Designing a minibinder against Helicobacter OMP745

The target is OMP745 from Helicobacter, with the sequence: MSIYVKNRIRGKISLHERGQGKYRVHFEAHQVVVQAKCSTREVEHYQIDDDITIALKVIEVLIPNFTQRLKLDPMAFNGVILSMKTDRKEPNMQRVEIGLNDCSVDFVLDQGSIDLYRFDDGKELVLFCKPEHVAIY

The starting binder is: HLSSKELGEIYAGEYEEASESAEELAKDGHAPEVIVDQVVVLIEFLNAWEDDDEIRRVAIVFLRGLAKDHADNPELSAAFAKKADEIEAEQ

Predicted structure:
């Protein structure tokens, strides 16, 4: 399930490697590893251990029982639903807060999707962000 | 530039895992649309660094294979086939 988000996280550049004419850059933030597609010019601007801000634009959500292999991949991260609260602006929407290690992400989701995917407090989820949905500052 | 046979050989293990997981989710009462979405997300994850044309080819091969292999669940089979047709039409 693809969810549009407005989450910004402070982190450090931990690795970069060249692939397919672009650089694959790894960011470490709160023990979560996120990959971004970067141009050569972008990579030349940053150094390993530089402090950066990353924006996650879209998060993909997987039901954990679907595949255990994703739990071991550095692009995947585990989350737990900490709370679900009726959105103040839209009463048919829920604000879902997901805990990741030592930070959290939140988003607004319709009740139909919550019911369909059986979201509830304490539910474990597997999350990842496709490299094309990661921006750096 | 990979054939459907070559894709089937490369991703055989992932295909089998997706097929078994799809059956498990169906037995647990998940809607066909959820199961199809989960398969698509898995394919996108496995091919996160490939170009969009290659991702679409892999997705079509997976979904059509799953439609055939899950024919005993007509609703799920139809959902897999429909999604494959939708992806093919987007090209």
């Amino acid at each position: 399930m693809s969810i549009y988000v407005k989450n910004r996280i402070r982190g450090k550049i931990s690795l970069h490697e060249r692939g397919q004419g672009k650089y694959r850059v790894h960011f470490e933030a709160h023990q979560v590893v996120v990959q971004a597609k970067c141009s050569t010019r972008e990579v030349e601007h940053y150094q390993i251990d530089d402090d950066i801000t990353i924006a996650l634009k879209v998060i993909e959500v997987l039901i954990p029982n679907f595949t255990q292999r994703l739990k071991l991949d550095p692009m995947a991260f585990n989350g737990v639903i900490l709370s679900m609260k009726t959105d103040r602006k839209e009463p048919n929407m829920q604000r879902v807060e997901i805990g990741l290690n030592d930070c959290s992400v939140d988003f607004v989701l319709d009740q139909g999707s919550i019911d369909l995917y059986r979201f509830d407090d304490g539910k474990e989820l597997v999350l990842f962000c496709k490299p094309e949905h990661v921006a750096i500052y | 530039h990979l054939s459907s046979k070559e894709l089937g050989e490369i991703y055989a293990g992932e295909y089998e895992e997706a097929s078994e997981s799809a059956e498990e989710l169906a037995k647990d009462g998940h809607a066909p649309e959820v199961i199809v979405d989960q398969v698509v997300v898995l394919i996108e994850f496995l091919n996160a660094w490939e170009d969009d044309d290659e991702i679409r080819r892999v997705a079509i091969v997976f979904l059509r294979g799953l439609a055939k292999d899950h024919a005993d669940n007509p609703e799920l089979s139809a959902a897999f086939a429909k999604k494959a047709d939708e992806i093919e039409a987007e090209q």

All structures and binding changes described here are computational predictions, not experimental observations.

Round 1 tries G29Y/Q38V. The binder's G29, in a loop, hydrogen-bonds through its backbone to target R118. Its Q38, on helix 2, hydrogen-bonds to the target backbone at V61 and I63 and lies against L62, I63 and F66. Should the pair be adopted, the target is predicted to be held more weakly, so the starting design stays. The variant cannot be placed reliably on the target. Valine has no amide to replace glutamine's, but either mutation could be responsible.

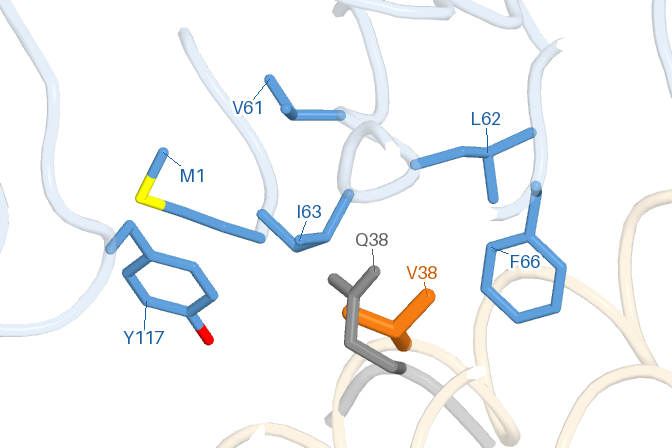
Binder mutation Q38V, with the old side chain in gray, the new one in orange, and target residues including V61, L62, I63 and F66 in blue. In every panel, a dashed line is a polar contact in that particular model; the text follows the consensus of the predictions, so the two can differ.

Round 2 makes D37W on helix 2, where the aspartate rests on target M1 and hydrogen-bonds to its backbone and to target Y117. Predicted affinity stands below that of the starting design. Tryptophan touches target M1 and E60 but makes neither bond, and the binder also loses hydrogen bonds from Q38 to target V61 and from W49 to target Q35. Extra bulk seems a poor exchange for well-placed polar contacts.

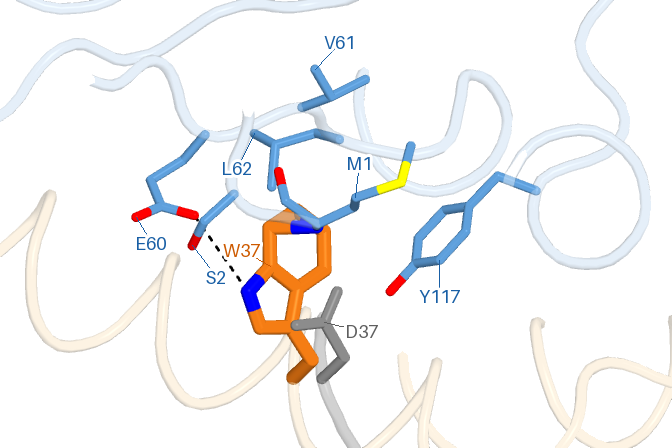
D37W on the binder, with target M1, E60, V61 and Y117.

Round 3 combines E33Y/Q38D on helix 2. Binder E33 leans on target L116, while binder Q38 bonds to the target backbone. If this pair is tested, it is expected to come out far behind the starting design. No dependable bound arrangement emerges. Aspartate is shorter than glutamine and cannot donate a side-chain hydrogen bond, which may matter, although its effect cannot be separated from that of E33Y.

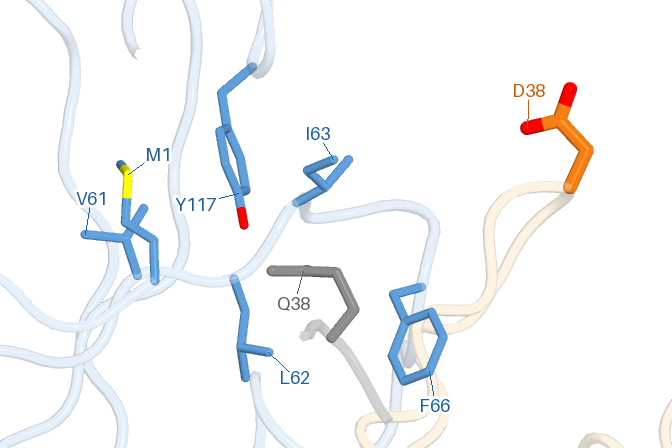
Q38D, overlaid on the earlier design's pose, with target V61, L62, I63 and F66.

Round 4 tries Q38I/W49Q. Along with the glutamine, it replaces a loop tryptophan that lies against target R24, Q35, K37 and P131 and hydrogen-bonds to Q35. With these mutations, the modelled hold on the target is weaker than at the start. Binder I38 touches target I63 and Y117 without bonding to the backbone, and binder Q49 only grazes target K22. Helix 2 also loses packing against target F66 and L70. Both the missing hydrogen bonds and the missing ring are plausible costs.

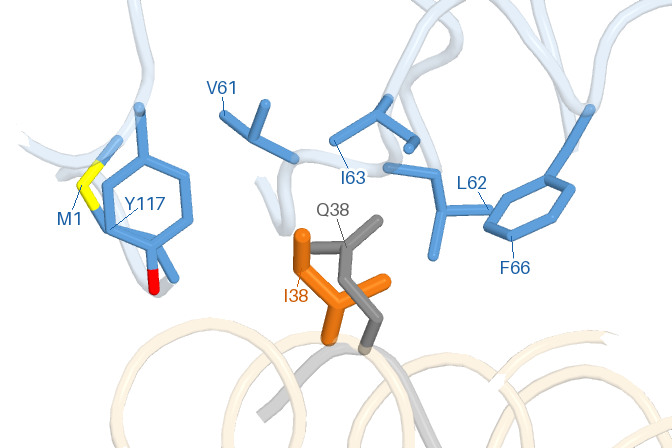
Q38I beside target V61, I63, F66 and Y117.

Round 5 makes F45E on helix 2, where the phenylalanine sits among target L70, D73, M75, A76 and F128. Computed affinity stands far below that of the starting design. The model finds no trustworthy placement for the variant. The likely explanation is that a mostly hydrophobic pocket, already bordered by an aspartate, cannot accommodate a negative charge in place of a ring.

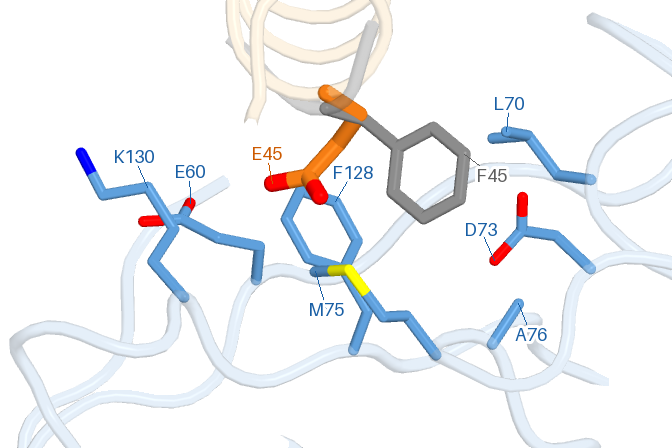
F45E, overlaid on the earlier design's pose, with target L70, D73, M75, A76 and F128.

Round 6 tries F45L/D52E, changing the same phenylalanine and a helix 3 aspartate that lies near the like-charged target E132. In a test, the pair is predicted to finish about level with the starting design, which is kept. Leucine reaches target D73, A76 and F128, binder E52 has no lasting partner, and binder E44 gains packing against target K130. The pocket appears to tolerate a smaller side chain that remains hydrophobic.

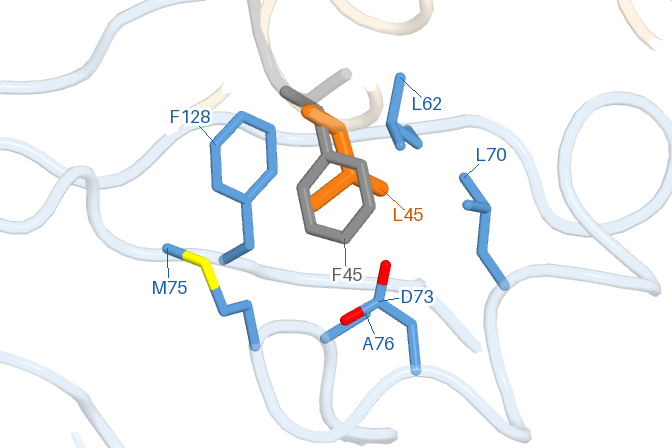
F45L among target L70, D73, M75, A76 and F128.

Round 7 pairs H30Y/F45L. The binder's loop residue H30 rests against target R118, and its F45 fills the hydrophobic pocket. Should both be adopted, the target is expected to be held more tightly, and this becomes the best design so far. Tyrosine keeps the contact with target R118 and extends to I63 and Y117. The new leucine touches target M75 and F128, and binder L25 now meets target N65. The broader aromatic contact is a plausible source of the gain, though neither mutation is tried alone.

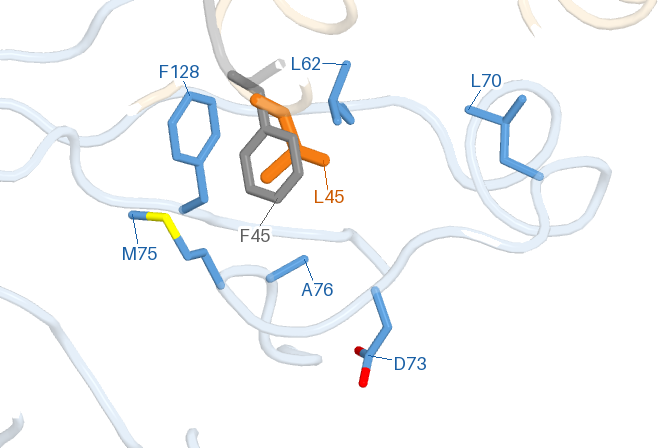
F45L with target L62, M75, A76 and F128.

Round 8 adds V34L/W49E to that design. Binder V34, on helix 2, touches target L116 and Y117, and binder W49 covers the patch around target R24 and Q35. Predicted affinity falls below that of the best design so far. Leucine keeps the valine's partners, whereas glutamate merely brushes target R24. Together with round 4, this suggests that the patch prefers a broad ring to a flexible polar side chain, even one whose charge complements it.

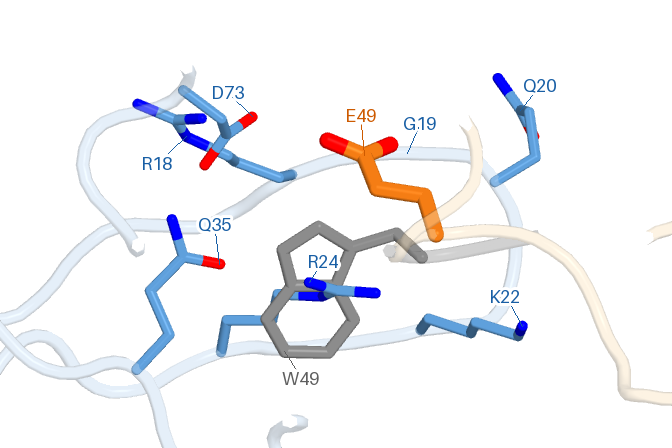
W49E near target K22, R24 and Q35.

Round 9 tries E14V/E50T. Binder E14, on helix 1, lies against target L70, and binder E50, in a loop, just reaches target Q20. If tested, the variant is expected to come out roughly level with the best design so far, and it is not carried forward. Valine skims target L70 and threonine skims target R24. Binder Q38 gains a contact while L25 and W49 lose some. Both mutated positions seem peripheral.

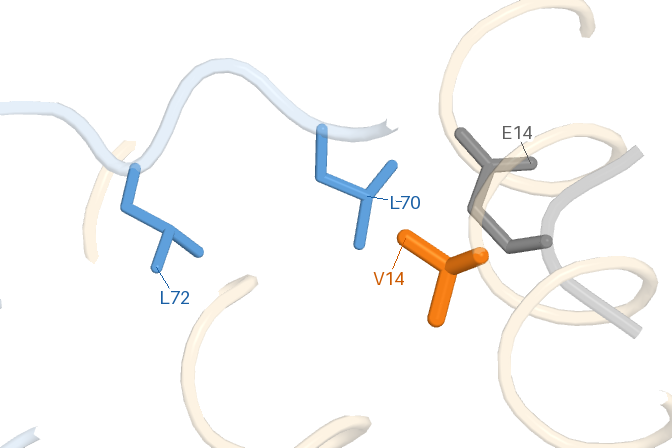
E14V beside target L70 and L72.

Round 10 makes E17L on helix 1, where the glutamate touches target R69 and L70 and forms a salt bridge with R69. With this mutation, the target is predicted to be held more tightly, so E17L joins H30Y/F45L in the best design so far. Leucine lies against target T67 and R69. Binder E24 gains contact with target F66 as binder Q38 and L42 lose it, and binder L25 moves from target N65 to P64. An exposed salt bridge often contributes little because water competes for both charges, so nonpolar packing or a resettling of helix 1 may outweigh it.

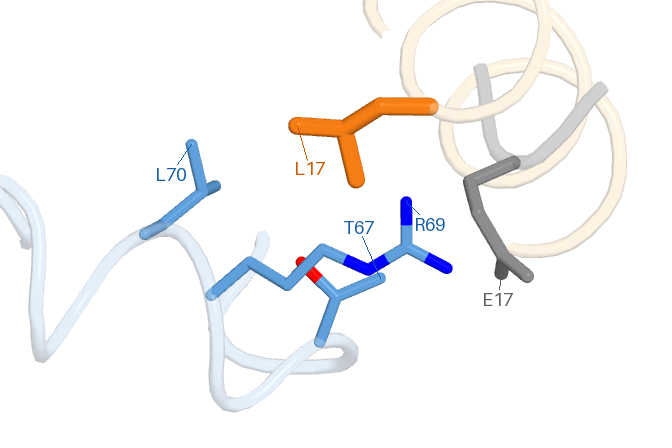
E17L with target T67, R69 and L70.

Round 11 makes Q38K. Here the glutamine bonds to the backbone of target V61 and I63 and touches L62, I63 and Y117. Modelled affinity stands far below that of the best design so far. Lysine retains only the bond to I63 and the packing against L62, and helix 1 loses contacts with target R69 and P64. An amide both donates and accepts hydrogen bonds, whereas lysine only donates and carries a charge that is costly to bury. That probably explains the drop, and it fits the earlier glutamine replacements, none of which supplies an amide.

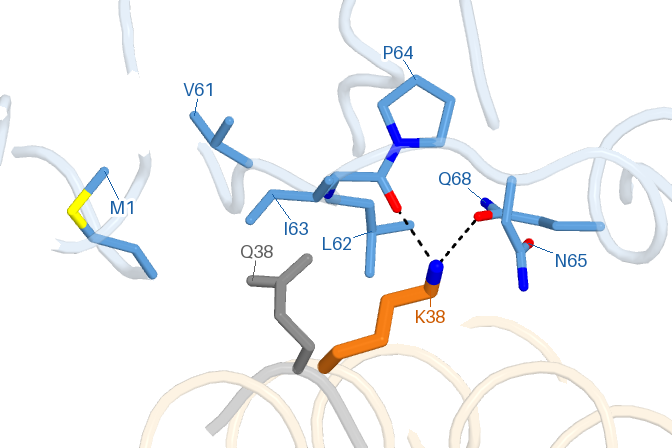
Q38K alongside target V61, L62, I63 and P64.

Round 12 tries A31V/L45M. The binder's loop residue A31 has only a glancing contact with target L116, and its L45 now touches target D73, M75, A76 and F128. Put to a test, the pair is predicted to run about even with the best design so far, which stays. Valine remains at the fringe, while methionine reaches target L62, L70, D73, A76 and F128. Helix 1 again loses its R69 and P64 contacts on the target, so those losses alone are unlikely to explain round 11.

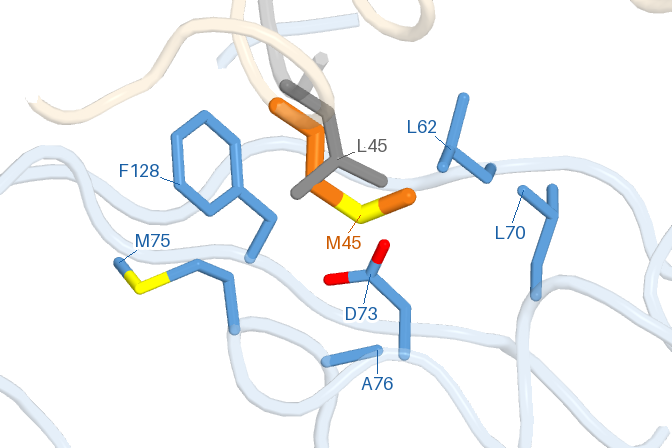
L45M among target L62, L70, D73, A76 and F128.

Round 13 combines L25A/L45F. Binder L25, on helix 1, rests on target P64, and binder L45 occupies the pocket. Should these be adopted, a tighter hold on the target is predicted, and both are carried forward. Alanine sits against target N65 and F66, and the restored phenylalanine spans target L70, D73, M75, A76 and F128. Binder S21 and D28 gain hydrogen bonds to target N65, the serine to its backbone. The smaller residue may let helix 1 settle closer while the ring fills the pocket more fully, but their shares are unknown.

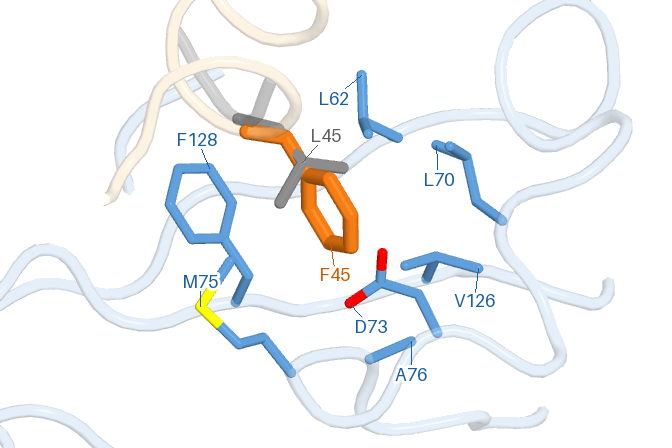
L45F surrounded by target L70, D73, M75, A76 and F128.

Round 14 tries L42Y/F45L. These binder residues lie a turn apart on helix 2, and both touch target L70. Computed affinity after the change is below that of the best design so far. Tyrosine still touches only L70, and leucine reaches just D73 and F128 of the target pocket. Binder A25 loses target F66, and binder Y30 loses target Y117 and a hydrogen bond to target K123. A less completely filled pocket, the bulkier neighbour, or both may shift the binder.

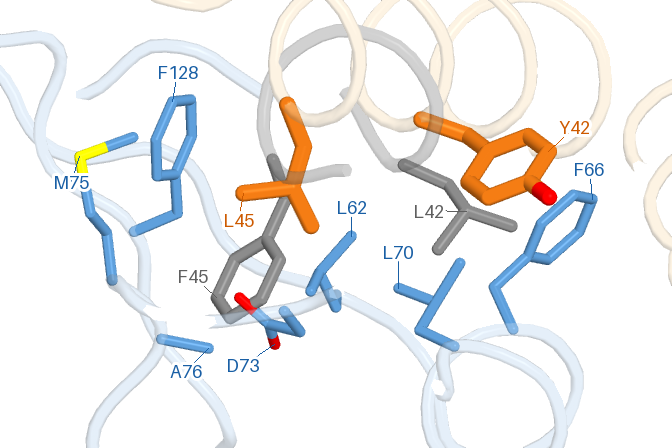
L42Y and F45L with target F66, L70, D73 and F128.

Round 15 changes the same neighbours of target L70 with L42N/F45L. If tested, this version is expected to trail the best design so far. Asparagine touches target F66, leucine touches target L70, M75 and F128, and binder A25 and Y30 suffer the same losses as before. Because rounds 14 and 15 share F45L, neither shows how much position 42 matters by itself.

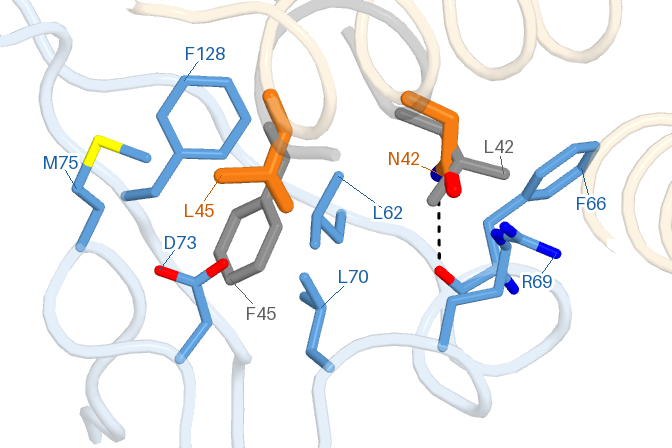
L42N and F45L with target F66, L70, M75 and F128.

Round 16 tries L17Q/S21E on helix 1. Binder L17 now only grazes target Q68, while binder S21 bonds to the backbone of target N65 and rests on F66. With this pair, the target is predicted to be held more weakly than by the best design so far. Glutamine hydrogen-bonds to target R69, and glutamate forms a salt bridge with it while touching N65 and F66. However, the serine's bond disappears, along with the same A25 and Y30 contacts. The new polar pairings apparently do not repay the loss of close fit.

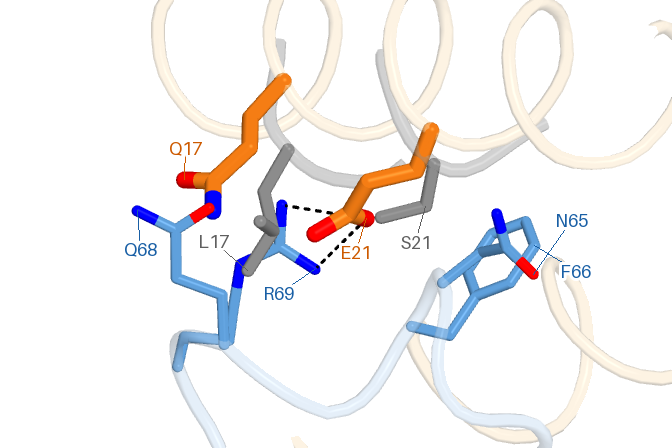
L17Q and S21E near target N65, F66, Q68 and R69.

The best design overall comes from round 13. It carries E17L/L25A/H30Y, with phenylalanine back at position 45, and is predicted to bind far better than the start, with a confidently modelled interface.

Its sequence is: HLSSKELGEIYAGEYELASESAEEAAKDGYAPEVIVDQVVVLIEFLNAWEDDDEIRRVAIVFLRGLAKDHADNPELSAAFAKKADEIEAEQ

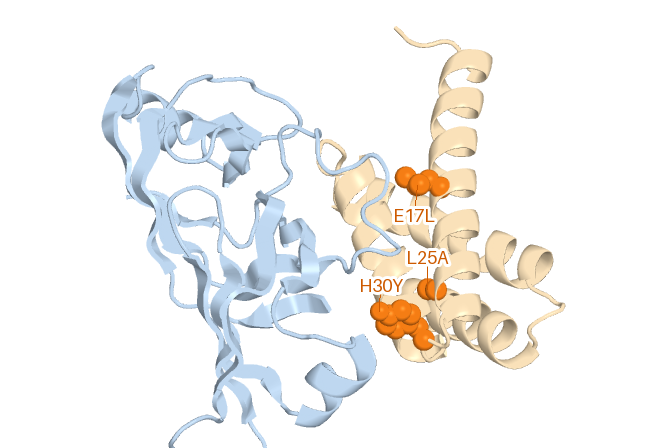
The whole final complex, with the target in pale blue, the binder in pale orange, and the side chains that differ from the start as orange spheres.

The predictions favor a binder anchored by positions 37, 38 and 45 on helix 2. Position 38 wants glutamine, whose amide pairs with the backbone of target V61 and I63. Position 37 suits aspartate, bonding to target M1 and Y117. Position 45 needs a hydrophobic side chain for the pocket around target M75 and F128. Phenylalanine appears in the best combination, while leucine and methionine are tolerated in some settings.

Around that core, the predictions favor leucine over glutamate at binder position 17. With less certainty, since the evidence comes from paired mutations, they favor small residues at 21 and 25 facing target N65 and F66, tyrosine at 30 against target Y117 and R118, leucine at 42 beside target L70, and tryptophan at 49 over target R24 and Q35. The main things to avoid are a charge at binder position 38 or 45, a bulky ring in place of its D37, and trading a hydrogen bond to the target backbone for a surface salt bridge.